# An antibody Fv against a leucine-rich repeat protein from Arabis alpina

The binder covers a patch of short strands and adjoining loops, where leucines lie among charged side chains. The target is a leucine-rich repeat-containing N-terminal plant-type domain-containing protein from Arabis alpina, possibly just one domain of it. All structures and binding outcomes here are computed, and none has been measured.

Target sequence: MDGPFPIKELKDLTNLELLDLSSNRFSGSIPGRELSNLVKLKALDLSGNDFSGSVELKVFVGICELKNMQELDLSRNKLVATI

Starting Fv: VH: QVQLVQSGAEVKKPGSSVKVSCKASGGTFSTKLLGWVRQAPGQGLEWVGSVVPVLDKINYARKFQGRVTITADKSSNIAYMELTSLRFEDTAVYYCARKDSIQLVQEGGPLPYQFGVWGQGTTVTVSS VL: QSALTQPPSASGSPGQSVTISCTGTYNDIGAYDSVSWYQQHAGKVPKLMIFEVSKRPSGVPDRFSGSKSGNTASLTVSGLQAEDEADYYCSSSDIKTDTMVFGGGTKLTVL

Predicted complex (target, then binder):
């Protein structure tokens, strides 16, 4: 699978508990604001893709504040940290 | 490259138990559906059960309910299948297998049972 | 007894097409596109050939195709080759019980 994060296909799946797109060729930025609306999400695995851009603290904290989130994996991408 | 490496062959007596291990290397372990499938000599494939480790969501085939326990250790990337009260008809090759593509799991929805990566199999022989 | 019904055997000559059927119920085949097909050569581990009724994993030749109609799924092997001689299993998800089910298997012989 390639292309941008499939936000249009996923944003209406309000009962989603696990989203695993790992080990693909997805690129572009991670839509942290839209992901924070998936309130039942327990695990998010985006590792092993070509996602790029900076992971701002606000976006990362927003995703990690999901009440049910247990695991988040953004490793092995093209992200840069912004301090 | 995901690889699944299983524990070695076992010879067991009727009434005993066996615990087969499956170590995943490469890729993500905790978010992937992992299943156990057995094949008796000369017979077809039979699903035993599955686990999604991060969700601690475990399903068993009705036939094995009460005799099988499937667990996963996320810290070591090892899944286990334990079968108790062994009978002669439990003699089979036991495979672990894993989904290797995109996974979406919704609350209350069915698991995406599909296995693209297979372990080498573990032969369990139940003999007196 | 398997939950999905396959013919126990099928055969064809090199270059021909062979179709293997897999019949179940609404809850396992009809309602959703969850049918997979696995190839198993003698003494080898199973290999995923088709998933979600008609999709092929990377590296599987396009002469392997899948379809379904109602509660029956089909695997078609076109341009039959000697290496296609194997056992073939269909599988699906049973949405009522949230379990995986296999067909009984079909031994494909290349004449």
């Amino acid at each position: 699978m390639d292309g941008p994060f499939p936000i249009k296909e996923l944003k209406d799946l309000t009962n989603l508990e696990l989203l695993d797109l790992s080990s693909n060729r997805f690129s572009g930025s991670i839509p942290g604001r839209e992901l924070s609306n998936l309130v039942k999400l327990k695990a998010l695995d985006l590792s092993g893709n070509d996602f790029s851009g900076s992971v701002e603290l606000k976006v990362f904290v927003g995703i990690c504040e999901l009440k049910n989130m247990q695991e988040l994996d953004l490793s092995r991408n093209k992200l840069v940290a912004t301090i | 490259q995901v690889q699944l490496v299983q524990s070695g062959a076992e010879v067991k007596k009727p009434g005993s138990s066996v615990k087969v291990s499956c170590k995943a290397s490469g890729g993500t372990f905790s978010t992937k559906l992992l299943g156990w499938v057995r094949q008796a000599p000369g017979q077809g494939l039979e699903w035993v059960g599955s686990v999604v480790p991060v969700l601690d969501k475990i399903n068993y085939a009705r036939k094995f309910q009460g005799r099988v326990t499937i667990t996963a250790d996320k810290s070591s990337n090892i899944a286990y299948m334990e079968l108790t009260s062994l009978r002669f008809e439990d003699t089979a090759v036991y495979y672990c297998a894993r989904k290797d593509s995109i996974q979406l799991v919704q609350e209350g929805g069915p698991l995406p049972y599909q296995f693209g990566v297979w372990g080498q199999g573990t032969t369990v022989t139940v003999s007196s | 007894q398997s939950a999905l019904t396959q013919p126990p055997s099928a055969s064809g000559s090199p270059g021909q097409s062979v179709t293997i059927s897999c019949t179940g119920t609404y809850n396992d085949i009809g309602a959703y596109d969850s049918v997979s097909w696995y190839q198993q050569h003698a003494g080898k581990v199973p290999k995923l050939m088709i998933f979600e009724v008609s999709k092929r994993p990377s590296g599987v030749p396009d002469r392997f195709s899948g379809s379904k109609s109602g509660n029956t799924a089909s695997l078609t092997v076109s341009g039959l080759q000697a290496e296609d001689e194997a056992d073939y299993y269909c599988s699906s998800s049973d949405i009522k019980t949230d379990t995986m089910v296999f067909g009984g298997g079909t031994k494909l012989t290349v004449l």

Numbering runs sequentially along each chain, not by an antibody scheme. Binder residues carry a heavy-chain or light-chain label, and unlabelled residues are the target's.

At the start, CDR-H3 pairs backbone to backbone with the target between Asn15 and Asp20. CDR-H1 meets Asp20, Asp45 and Glu71, while CDR-H2 lies against Leu18, Lys42 and Ala43.

## The CDR-H3 strand and its flanks

The first candidate combines heavy-chain S30I, K99G and L104A. Heavy-chain Ser30 hydrogen-bonds to Glu71, heavy-chain Lys99 has no steady target contact, and heavy-chain Leu104 rests against Leu10 and Leu19. Per the model, binding moves downward. The isoleucine touches Glu71 without a hydrogen bond, heavy-chain Lys74 loses its salt bridge to that glutamate, and the alanine only grazes the target's leucines. Either the polar or the hydrophobic losses could be responsible.

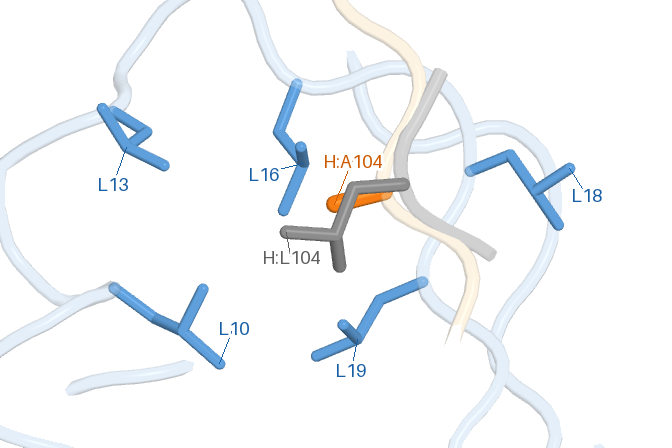
Heavy-chain L104A near Leu10, Leu16 and Leu19, with the old side chain gray, the new one orange and target residues blue. Throughout, dashed lines are the polar contacts of just the one model drawn; only those that persist from model to model count as bonds in the text.

Next come heavy-chain S30R, L55S and Q103K. The serine bonds to Glu71, the leucine contacts Leu18 and Lys42, and the glutamine pairs its backbone with Asp20. This variant is predicted to be far less able to bind. It finds no reliable placement on the target, so there are no new contacts to read, and no single mutation can be blamed.

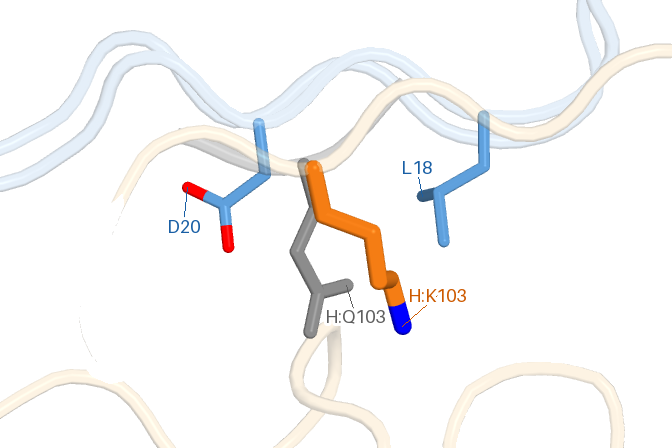
Heavy-chain Q103K with the target's Leu18 and Asp20.

Heavy-chain Q103L and L104I arrive with light-chain D28N. The old residues provide, respectively, backbone pairing with Asp20, contact with Leu10 and Leu19, and no steady contact. The predicted affinity exceeds that of the running best, and all three mutations are carried forward. Heavy-chain Leu103 keeps the pairing and adds contact with Leu18, heavy-chain Ile104 touches Leu19, and light-chain Asn28 stays clear. Covering Leu18 is a plausible source of the gain, though this candidate cannot isolate it.

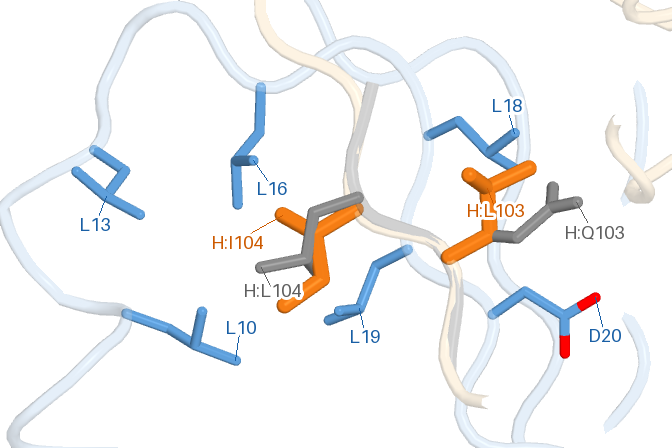
Heavy-chain Q103L and L104I beside the target's Leu18, Leu19 and Asp20.

## Around Leu18 and Phe26

Heavy-chain L55A shortens a CDR-H2 leucine that now lies against Glu17, Leu18 and Lys42. The expected effect on affinity is detrimental. Alanine just brushes Lys42, probably leaving uncovered the nonpolar surface that leucine buries.

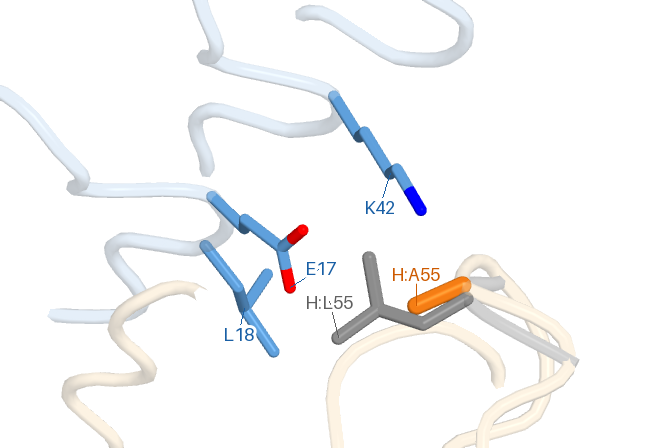
Heavy-chain L55A with the target's Glu17, Leu18 and Lys42.

Heavy-chain I102P replaces an isoleucine nestled among Met1, Leu21 and Phe26. In the model it seems roughly inconsequential for binding, and the isoleucine stays. Proline keeps Met1 and Leu21 but loses Phe26, while heavy-chain Ser101 gains hydrogen bonds to Asp20 and Ser22. These changes may offset one another.

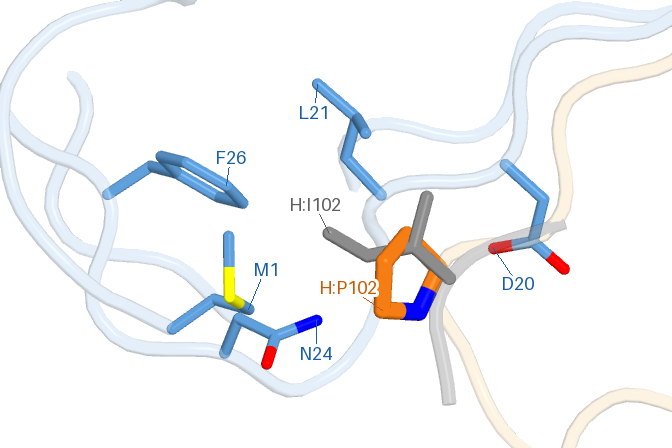
Heavy-chain I102P near the target's Met1, Leu21 and Phe26.

Heavy-chain L103V trims the residue that touches Leu18 and pairs with Asp20. Predicted binding moves neither up nor down to speak of, so leucine remains. Valine preserves both interactions, suggesting that a smaller aliphatic side chain is enough here.

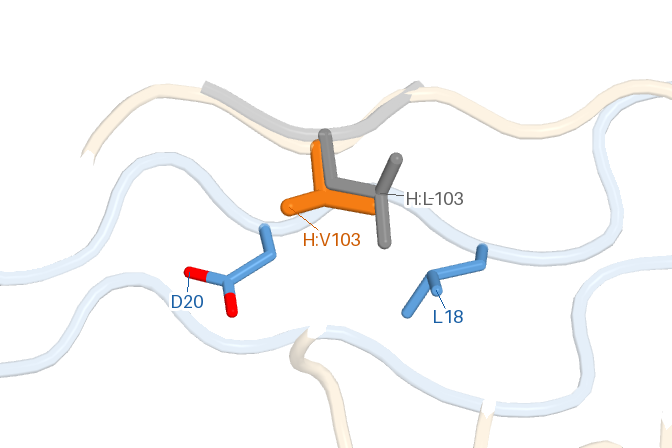
Heavy-chain L103V with the target's Leu18 and Asp20.

Heavy-chain L55W puts a large ring where leucine meets Glu17, Leu18 and Lys42. The model leaves this variant less able to bind. Tryptophan reaches the same residues, so the contacts do not explain the drop. Together with the alanine result, it suggests a site that suits leucine's size and shape.

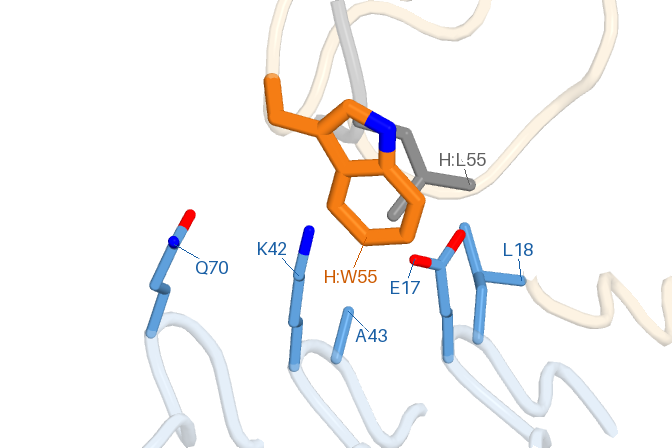
Heavy-chain L55W near the target's Glu17, Leu18 and Lys42.

## Along CDR-H3

Heavy-chain S101P changes a serine with no steady target contact. Its computed affinity exceeds that of the running best, and the proline is kept. The new residue touches Met1 and makes a backbone hydrogen bond to Asn24. Proline also restricts the backbone, which may help hold the loop in its binding shape.

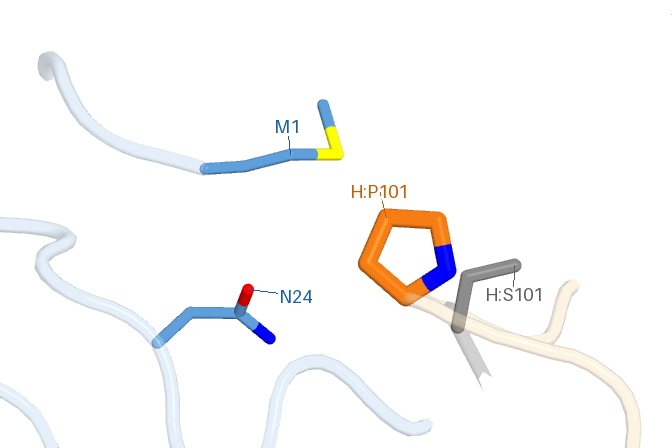
Heavy-chain S101P with the target's Met1 and Asn24.

Heavy-chain I104L restores the starting residue where isoleucine now touches Leu10. Essentially no effect on affinity is expected, and isoleucine stays. Leucine reaches Leu16 and Leu19 as well, but heavy-chain Ile102 loses Phe26 and heavy-chain Glu107 loses a backbone bond to Glu17. Either isomer appears to serve.

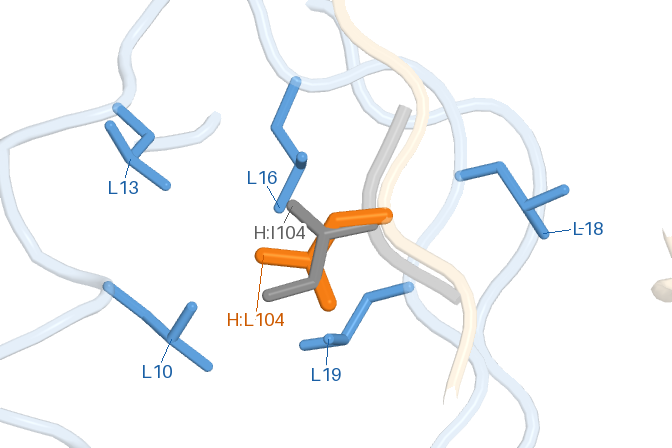
Heavy-chain I104L among the target's Leu10, Leu16 and Leu19.

Heavy-chain V105W enlarges a valine that pairs its backbone with Glu17 and Leu18 and leans on the latter's side chain. It appears strongly unfavorable to predicted binding and is dropped. Its backbone pairing survives, but the ring lies against Glu17 instead of Leu18, and heavy-chain Glu107 loses its backbone bond to Glu17. A compact side chain probably fits against Leu18 in a way tryptophan cannot.

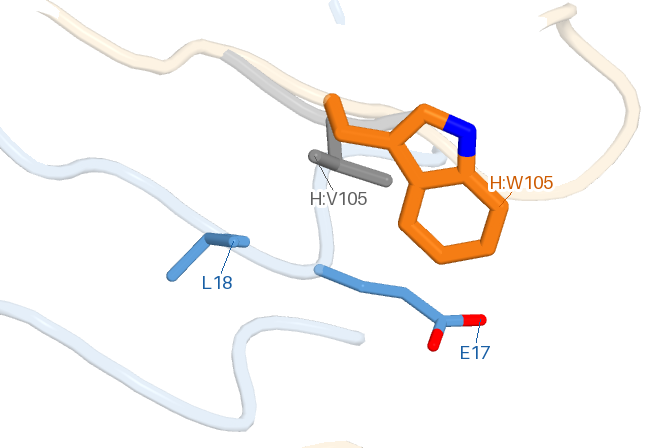
Heavy-chain V105W with the target's Glu17 and Leu18.

## CDR-H1 and the neighboring loops

Heavy-chain L34F alters a CDR-H1 residue with no steady target contact. Per the model, binding moves upward, and this becomes the running best. Phenylalanine makes no steady contact either, but heavy-chain Lys32 gains a salt bridge to Asp45, and heavy-chain Thr28 and Thr31 settle against Asp45 and Leu18, respectively. The ring may reposition the loop from behind. Meanwhile heavy-chain Thr31 loses its hydrogen bond to Asp20, and heavy-chain Pro101 lets go of Met1 and Asn24, so those contacts look dispensable.

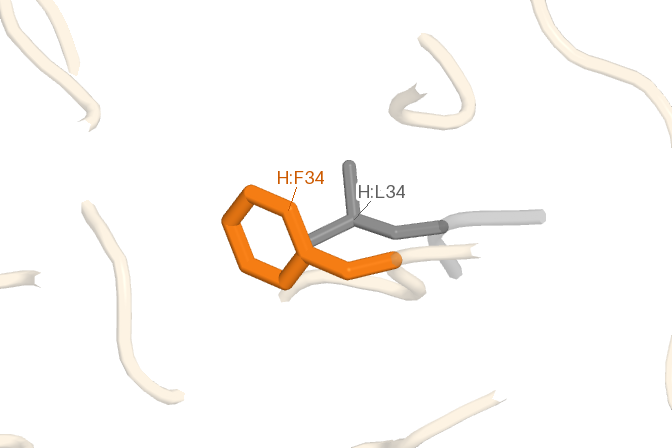
Heavy-chain L34F, with no target residue close enough to draw.

Heavy-chain L103Y puts an aromatic ring in place of the leucine that meets Leu18 and pairs with Asp20. The variant is predicted to be less able to bind. Tyrosine keeps both interactions and also presses against Asp20, but heavy-chain Thr31 and Val54 come away from Leu18. Since valine is tolerated here, the likely trouble is bulk crowding the neighboring loops.

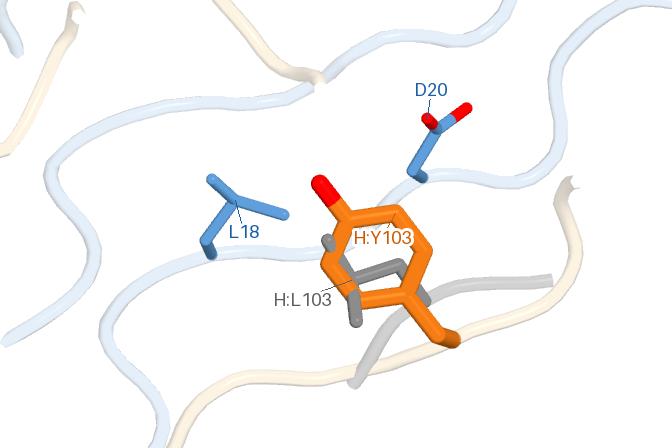
Heavy-chain L103Y with the target's Leu18 and Asp20.

Another candidate combines heavy-chain T28V, L55F and V105T. The threonine hydrogen-bonds to Asp45, the leucine lies against Glu17, Leu18 and Lys42, and the valine pairs with the strand while touching Leu18. The predicted affinity trails the running best by a wide margin, and the model cannot place this variant with confidence. Removing the hydroxyl that serves Asp45 and disturbing the cover over Leu18 could both contribute.

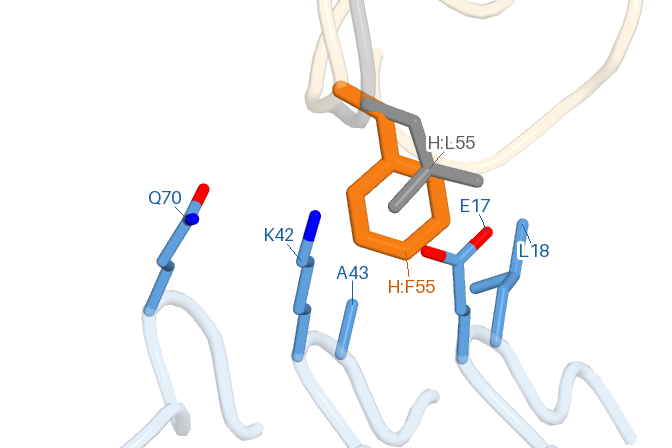
Heavy-chain L55F, overlaid on the earlier design's pose, near the target's Glu17, Leu18 and Lys42.

## The outer stretches of CDR-H3

Heavy-chain I102K introduces a charge where isoleucine contacts Met1, Leu21 and Phe26. The expected effect on affinity is severely detrimental. Lysine still reaches Met1 and Leu21 but not Phe26. Proline also gives up Phe26 without a net penalty, so the likelier cause is a charged group in nonpolar surroundings.

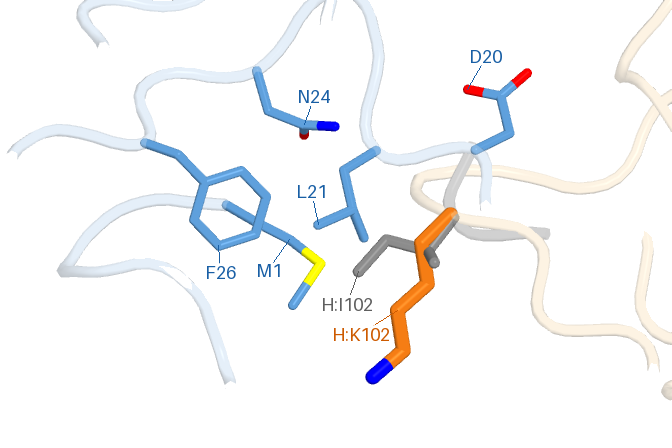
Heavy-chain I102K near the target's Met1, Leu21 and Phe26.

Heavy-chain P112R replaces a proline with no steady target contact. In the model it seems unfavorable to binding, and the proline stays. Arginine forms no steady contact of its own, yet the salt bridge from heavy-chain Lys32 to Asp45 disappears and heavy-chain Val54 leaves Leu18. The effect is presumably indirect, perhaps through a looser CDR-H3.

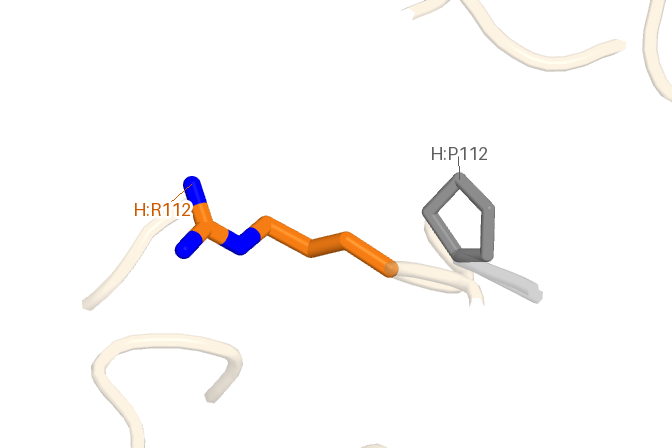
Heavy-chain P112R, with no target residue close enough to draw.

## What the target asks of a binder

The best design overall carries heavy-chain L34F, S101P, Q103L and L104I, plus light-chain D28N. It is predicted to bind far better than the start, with a confidently modelled interface.

Final Fv: VH: QVQLVQSGAEVKKPGSSVKVSCKASGGTFSTKLFGWVRQAPGQGLEWVGSVVPVLDKINYARKFQGRVTITADKSSNIAYMELTSLRFEDTAVYYCARKDPILIVQEGGPLPYQFGVWGQGTTVTVSS VL: QSALTQPPSASGSPGQSVTISCTGTYNNIGAYDSVSWYQQHAGKVPKLMIFEVSKRPSGVPDRFSGSKSGNTASLTVSGLQAEDEADYYCSSSDIKTDTMVFGGGTKLTVL

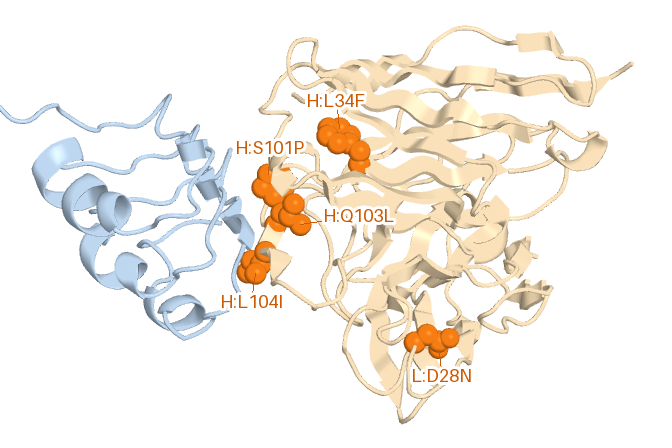
The whole final complex, with the target pale blue, the binder pale orange and side chains that differ from the start as orange spheres.

The predictions favor a CDR-H3 that pairs its backbone with the target from Asn15 to Asp20, with modest aliphatic side chains gathered around Leu18. In the heavy chain, that means leucine at 55, leucine or valine at 103, and valine at 105. Heavy-chain position 102 suits a nonpolar residue facing Met1 and Leu21, while 104 accepts isoleucine or leucine. Heavy-chain Pro101, Pro112 and Phe34 are favored too, probably for shaping the loops.

Around this core, the best model keeps polar partners for the target's charges: heavy-chain Thr28, Thr31 and Lys32 for Asp45, heavy-chain Lys32 also for Asp20, heavy-chain Ser30 and Lys74 for Glu71, and heavy-chain Glu107 for Lys40. None of these is tested alone. In the heavy chain, the predictions argue against tryptophan at 55 or 105, tyrosine at 103, alanine at 55, lysine at 102 and arginine at 112.